Mutations in an antibody Fv directed at an NFACT RNA-binding domain-containing protein

Target, an NFACT RNA-binding domain-containing protein: MKTEIFIFNNIEYIIYIGQNKNENWDIIDAAEKTDIWFHIENMVSCHVVLKNTNNVKLRDIPRQVIKRCAYLCKINSSMIVKSMPKCDVIYAPISEVVKTDIVGQVSVTNYKKVST

Starting Fv, numbered sequentially along each chain: VH: QVQLVQSGAEVKKPGSSVKVSCKASGGSFSGYAYGWVRQAPGQGLEWVGSVNPKKGTTNYARKFQGRVTITADKSSNIAYMELTSLRFEDTAVYYCAREIELPYYRPRGHSAHMILVWGQGTTVTVSS VL: QSALTQPPSASGSPGQSVTISCTGTYNDDDILKLISWYQQHAGKVPKLMIFEADTRRSGVPDRFSGSKSGNTASLTVSGLQAEDEADYYCSSYDFDLGSIVFGGGTKLTVL

Every structure and binding effect described here is computed rather than measured.

1. Heavy-chain p.Ile100Val and p.Glu101Asp alter CDR-H3, where Ile100 rests against target Ile14 and Glu101 makes a backbone hydrogen bond to target Tyr16. With these mutations, predicted affinity falls below that of the starting design, which remains the reference. Both contacts persist, so the shorter side chains may simply fit less closely.

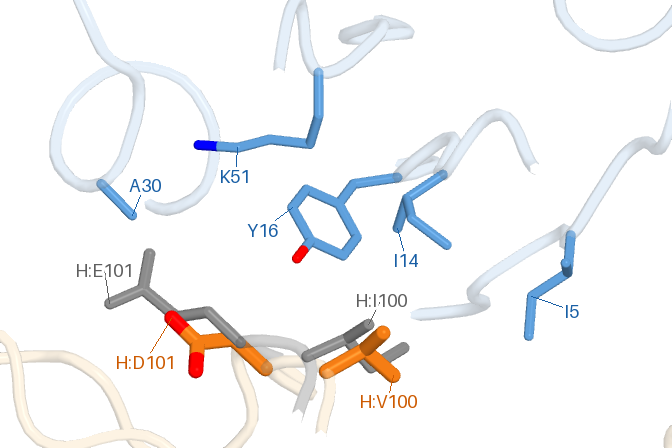
Heavy-chain p.Ile100Val and p.Glu101Asp near target Ile14 and Tyr16, with old side chains gray, new ones orange and target residues blue. The close-ups each come from a single predicted structure, whose polar contacts are dashed; the discussion ignores those that don't recur across predictions.

2. Heavy-chain p.Pro107Arg and p.Leu116His replace a CDR-H3 proline without stable target contact and a leucine lying against target Ile5 and Glu12. The pair seems to enhance predicted affinity, and this variant becomes the reference. His116 hydrogen-bonds to target Glu12, which also gains a salt bridge from heavy-chain Arg98, while Arg107 stays unengaged. Polar partners probably suit this carboxylate, although neither mutation is tested alone.

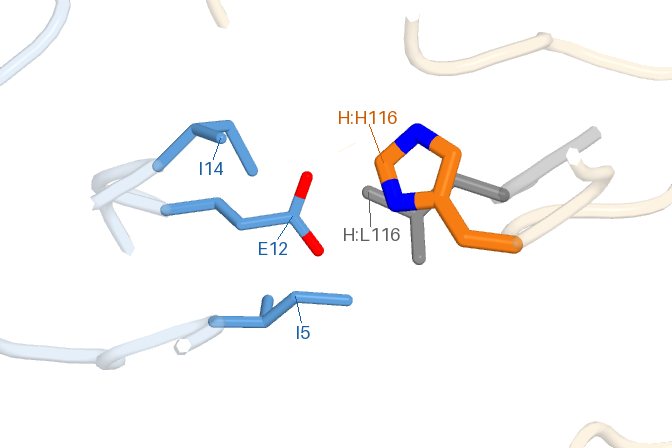
Heavy-chain p.Leu116His near target Ile5, Glu12 and Ile14.

3. Heavy-chain p.Tyr32Phe changes a CDR-H1 residue that grazes target Glu12, Ile14 and Thr53, and p.Glu101Asp shortens the partner of target Tyr16. This variant roughly matches the reference in predicted binding and is not retained. Phe32 settles against target Ile14 and Thr53, and Asp101 keeps the backbone bond, suggesting that these conservative changes are tolerated together.

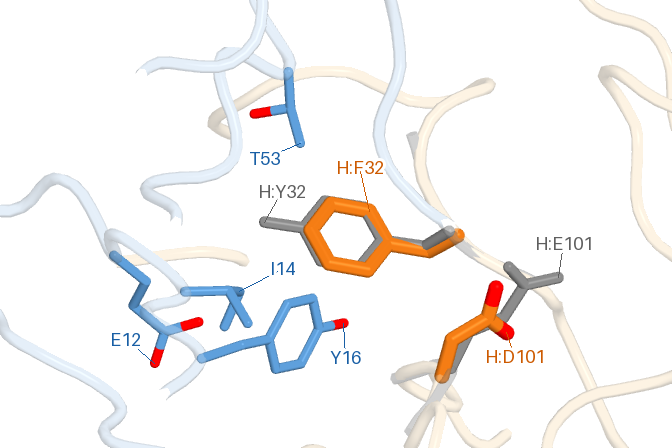
Heavy-chain p.Tyr32Phe and p.Glu101Asp near target Ile14, Tyr16 and Thr53.

4. Heavy-chain p.Lys55Arg (CDR-H2) and p.Met114Phe (CDR-H3) alter unengaged residues, while light-chain p.Arg57Tyr (CDR-L2) replaces one that touches target Ile5 and forms a salt bridge with Glu12. Upon these mutations, the complex is predicted to form more readily, and the variant becomes the reference. Phe114 and Tyr57 both contact target Ile5, Tyr57 hydrogen-bonds to target Glu12, and Arg55 grazes target Ala30. Heavy-chain Tyr104 gains hydrogen bonds to target Thr3 and the Lys2 backbone. The new rings plausibly cover a hydrophobic patch while leaving the carboxylate a partner.

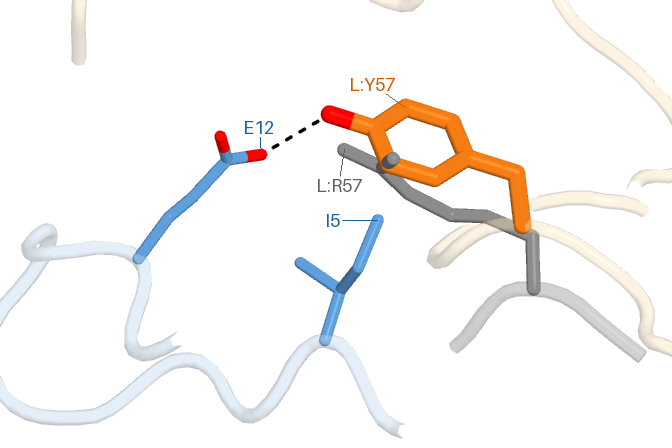
Light-chain p.Arg57Tyr near target Ile5 and Glu12.

5. Heavy-chain p.Tyr32Phe alters a ring that now rests on target Ile14 and Thr53, and light-chain p.Ser99Glu changes an unengaged CDR-L3 residue. The binder is thus modified, and its computed affinity falls. Phe32 keeps both contacts and Glu99 makes none, but heavy-chain Tyr104 loses its bonds to the target Lys2 and Ile17 backbones. Contacts at the mutated sites do not explain the decline.

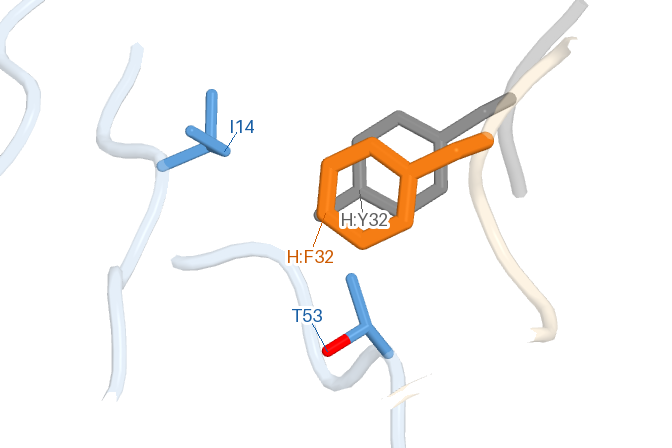
Heavy-chain p.Tyr32Phe near target Ile14 and Thr53.

6. Heavy-chain p.Gly27Tyr and p.Tyr32Gly accompany light-chain p.Glu52Asp. Gly27 grazes target Asn54, and Tyr32 covers target Ile14 and Thr53. Glu52, in CDR-L2, lies along target Met1 to Thr3, hydrogen-bonding to that threonine's backbone and side chain. The mutations seem to diminish predicted affinity sharply. The pose shifts and Tyr27 reaches target Asn10, but Gly32 disengages and Asp52 loses the hydrogen bonds, perhaps because aspartate is too short.

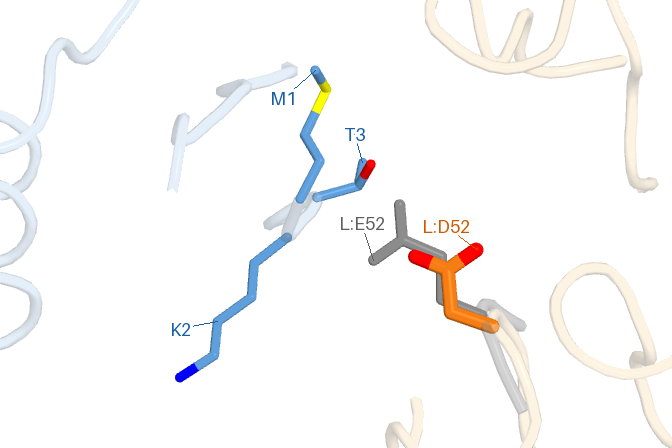
Light-chain p.Glu52Asp near target Met1, Lys2 and Thr3.

7. Heavy-chain p.Tyr32Phe and p.His116Val join light-chain p.Asp96Asn in CDR-L3. Tyr32 contacts target Ile14 and Thr53, His116 now only brushes target Ile5 and Glu12, and Asp96 has no stable partner. This variant underperforms the reference in predicted binding. The replacements behave much like their predecessors, but heavy-chain Tyr104 again loses its bonds to the target backbone, suggesting an indirect effect.

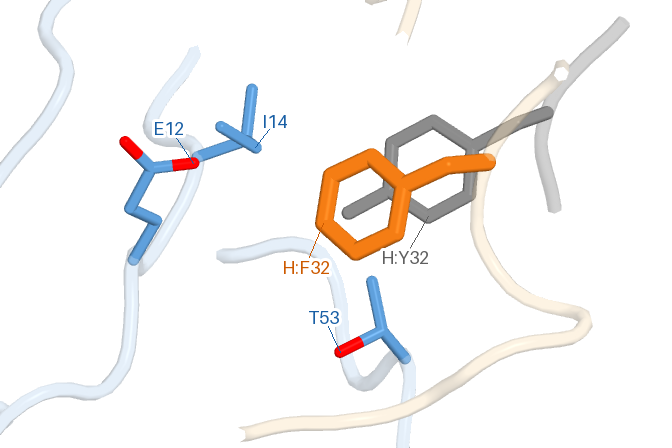
Heavy-chain p.Tyr32Phe near target Glu12, Ile14 and Thr53.

8. Heavy-chain p.Ser28Ile (CDR-H1) and p.Tyr105Leu (CDR-H3) accompany light-chain p.Tyr57Phe. Ser28 grazes target Thr53 and Asn54, Tyr105 touches target Met1, and Tyr57 engages target Ile5 and Glu12. Upon mutation, the complex is expected to form less readily. Ile28 sits closer to the same partners, Leu105 moves to target Asp26, and Phe57 keeps only target Ile5. Losing the hydroxyl that bonds to target Glu12 may contribute.

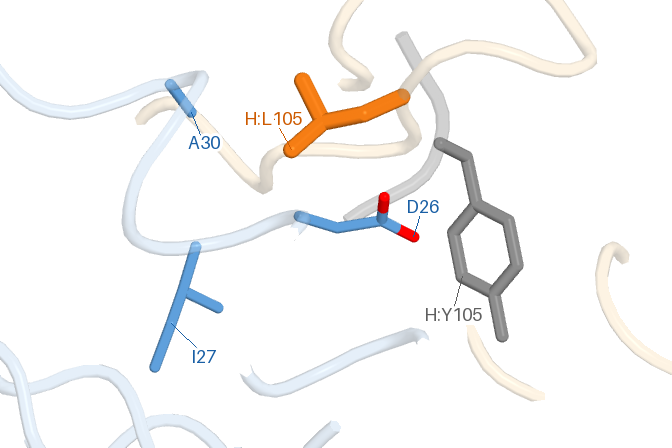
Heavy-chain p.Tyr105Leu near target Asp26, Ile27 and Ala30, with the old binder laid onto the new pose.

9. Heavy-chain p.Ser28Pro, p.Gly31Val and p.Pro103Lys alter CDR-H1 and CDR-H3. Ser28 brushes target Thr53 and Asn54, Gly31 makes a backbone hydrogen bond to target Lys51, and Pro103 nestles against target Tyr16, Ile27 and Ala30. With these mutations, predicted affinity falls steeply. The binder cannot be placed reliably, so its new contacts are unknown. Altered loop geometry and a charge on a hydrophobic patch are possible causes.

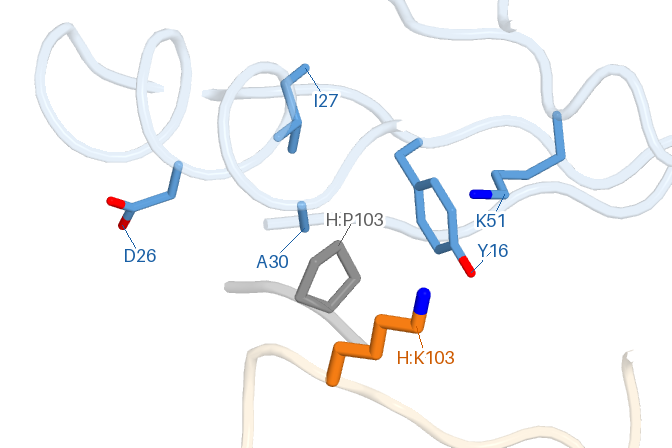
Heavy-chain p.Pro103Lys near target Tyr16, Ile27 and Ala30.

10. Heavy-chain p.Ile100Leu reshapes the side chain on target Ile5 and Ile14, and p.Tyr105Arg replaces the ring on target Met1. The pair appears to diminish computed affinity greatly. Leu100 keeps both contacts and Arg105 forms a salt bridge with target Asp26, but heavy-chain Tyr104 loses its bonds to target Lys2 and Thr3. Either mutation may unsettle CDR-H3.

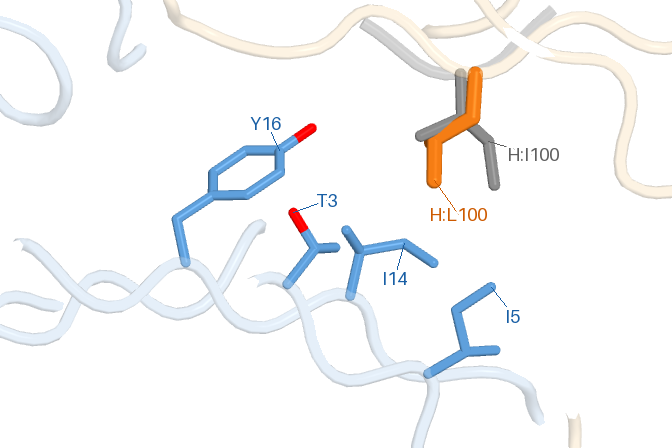
Heavy-chain p.Ile100Leu near target Ile5 and Ile14.

11. Light-chain p.Asp30Glu lengthens a CDR-L1 residue that grazes target Met1, and p.Tyr57Arg reverts the partner of target Ile5 and Glu12. This variant trails the reference in modelled binding. Glu30 has no stable contact, and Arg57 only brushes target Glu12 without recovering its salt bridge. Tyrosine probably serves these adjoining hydrophobic and acidic residues better.

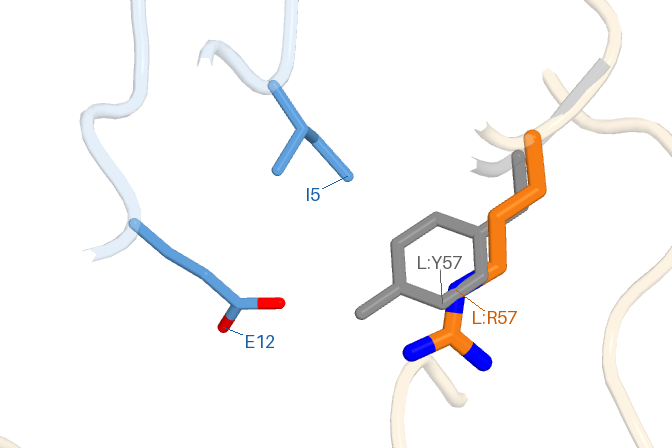
Light-chain p.Tyr57Arg near target Ile5 and Glu12.

12. Heavy-chain p.Tyr32Met, p.Tyr105Trp and p.Phe114Met replace the rings on target Ile14 and Thr53, on Met1, and on Ile5, respectively. Upon these changes, the complex is predicted to form less readily. Neither new methionine holds a contact, and Trp105 moves to target Asp26. Flexible side chains may cover these surfaces less well than rings.

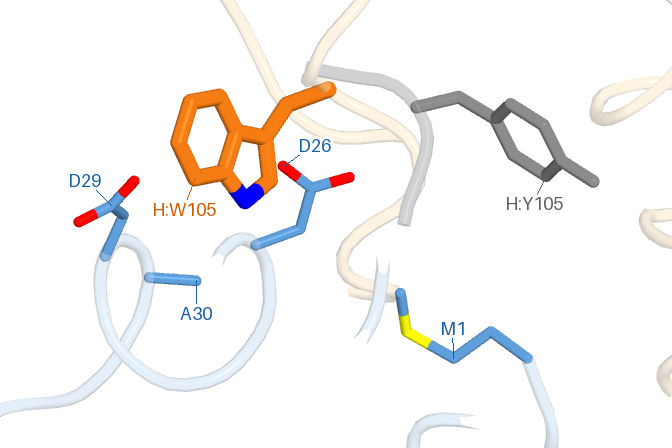
Heavy-chain p.Tyr105Trp near target Met1 and Asp26.

13. Heavy-chain p.Tyr32Met, p.Glu101Leu and p.Arg106Leu change the ring on target Ile14 and Thr53, the partner of target Tyr16, and an unengaged CDR-H3 residue. So modified, the binder loses much of its predicted affinity. Met32 keeps only target Ile14, Leu101 retains the backbone bond, and Leu106 reaches target Ala30. The lost links from heavy-chain Gly31 and Arg98 to target Lys51 and Glu12 may outweigh that added contact.

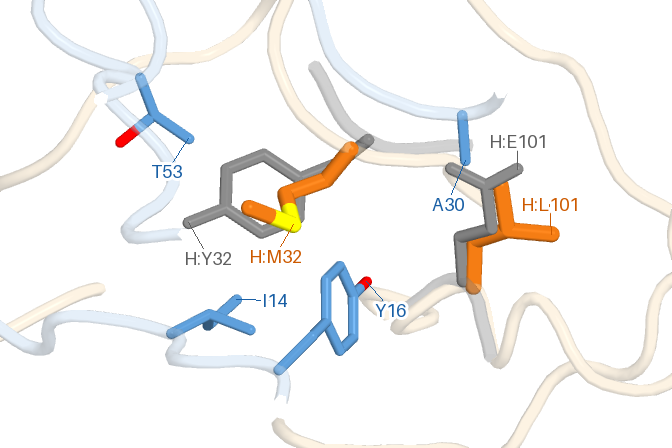
Heavy-chain p.Tyr32Met and p.Glu101Leu near target Ile14, Tyr16 and Thr53.

14. Heavy-chain p.Gly27Thr and p.Pro103Tyr accompany light-chain p.Glu52Phe. Gly27 grazes target Asn54, Pro103 contacts target Tyr16, Ile27 and Ala30, and Glu52 hydrogen-bonds to target Thr3. The mutations seem to diminish modelled affinity severely. In a shifted pose, Thr27 is unengaged, Tyr103 trades target Ile27 for Met1, and Phe52 touches target Thr3 without hydrogen bonds. Added bulk and the missing carboxylate are both plausible causes.

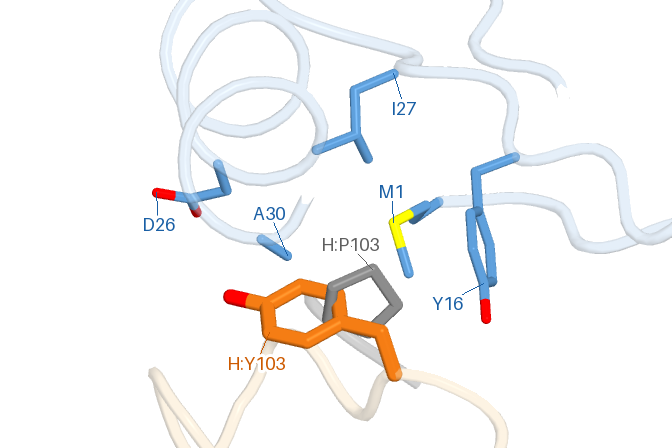
Heavy-chain p.Pro103Tyr near target Met1, Tyr16, Ile27 and Ala30.

15. Heavy-chain p.Ser28Thr alters the residue brushing target Thr53 and Asn54, and light-chain p.Leu34Phe enlarges a CDR-L1 residue on target Met1. This variant underperforms the reference in predicted binding. Thr28 hydrogen-bonds to both target neighbours, but Phe34 disengages, and heavy-chain Gly31 and Arg98 lose their links to target Lys51 and Glu12. The gains apparently fail to offset these losses.

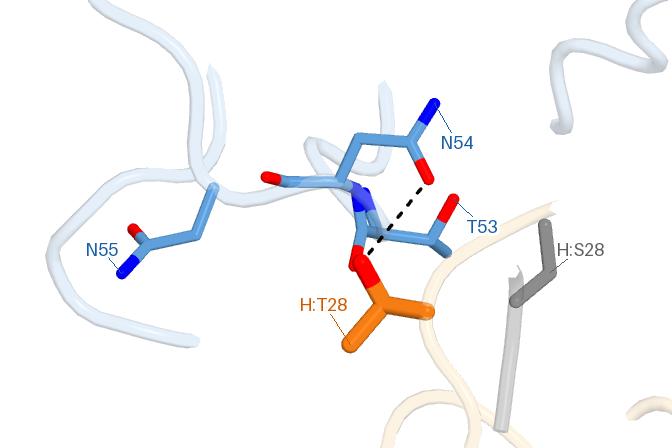
Heavy-chain p.Ser28Thr near target Thr53 and Asn54.

16. Heavy-chain p.Tyr32Phe and p.His116Val join light-chain p.Ile31Phe in CDR-L1. Tyr32 covers target Ile14 and Thr53, His116 grazes target Ile5 and Glu12, and Ile31 is unengaged. Upon mutation, the complex is computed to form less readily. Phe32 loses target Thr53, while Val116 and Phe31 gain nothing. Hydrogen bonds lost by heavy-chain Gly31 and Tyr104 suggest a wider loosening.

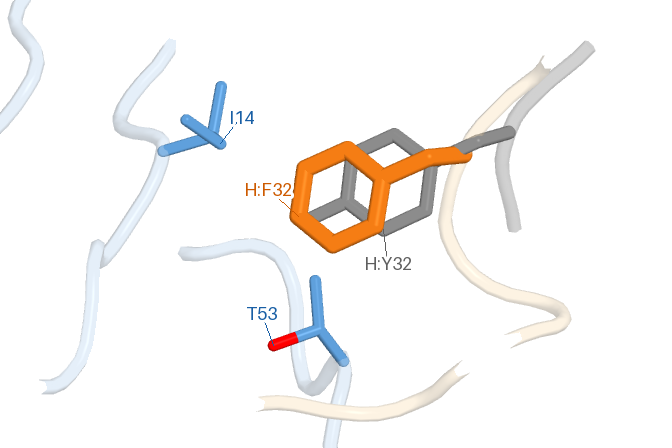
Heavy-chain p.Tyr32Phe near target Ile14 and Thr53.

Variant 4 is the best design overall, carrying heavy-chain p.Lys55Arg, p.Pro107Arg, p.Met114Phe and p.Leu116His with light-chain p.Arg57Tyr. It is predicted to bind far better than the starting design, and its interface is modelled with moderate confidence.

Final sequence: VH: QVQLVQSGAEVKKPGSSVKVSCKASGGSFSGYAYGWVRQAPGQGLEWVGSVNPKRGTTNYARKFQGRVTITADKSSNIAYMELTSLRFEDTAVYYCAREIELPYYRRRGHSAHFIHVWGQGTTVTVSS VL: QSALTQPPSASGSPGQSVTISCTGTYNDDDILKLISWYQQHAGKVPKLMIFEADTRYSGVPDRFSGSKSGNTASLTVSGLQAEDEADYYCSSYDFDLGSIVFGGGTKLTVL

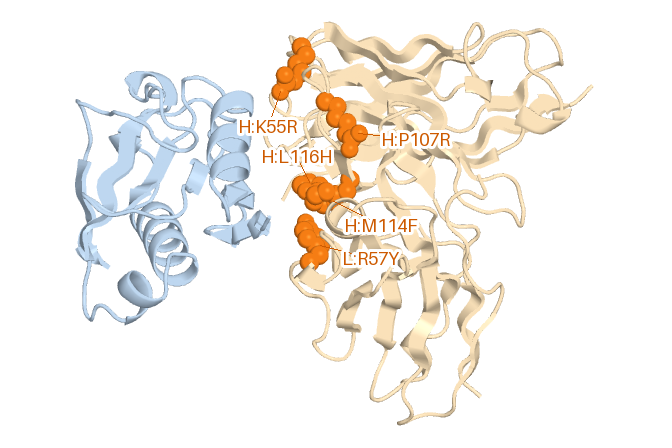
The final complex, with the target pale blue, the binder pale orange and side chains that differ from the start as orange spheres.

The predictions favor aromatic cover for target Ile5, from heavy-chain Phe114 and light-chain Phe51 and Tyr57, together with polar partners for target Glu12, from that tyrosine's hydroxyl and heavy-chain Arg98. Nearby, they favor histidine at heavy-chain position 116, and heavy-chain Ile100 and Tyr32 over target Ile14. Phenylalanine at position 32 is tolerated in only one combination. They also favor compact heavy-chain Pro103 against target Tyr16, Ile27 and Ala30, and hydrogen bonds from heavy-chain Tyr104 and light-chain Glu52 near the target's N-terminus and from heavy-chain Gly31 to target Lys51.

The predictions disfavor shortening or removing the carboxylate side chain of light-chain Glu52, placing bulk or charge at heavy-chain position 103, and redirecting heavy-chain position 105 from target Met1 to Asp26. Because every variant combines mutations, these preferences for individual positions remain inferences.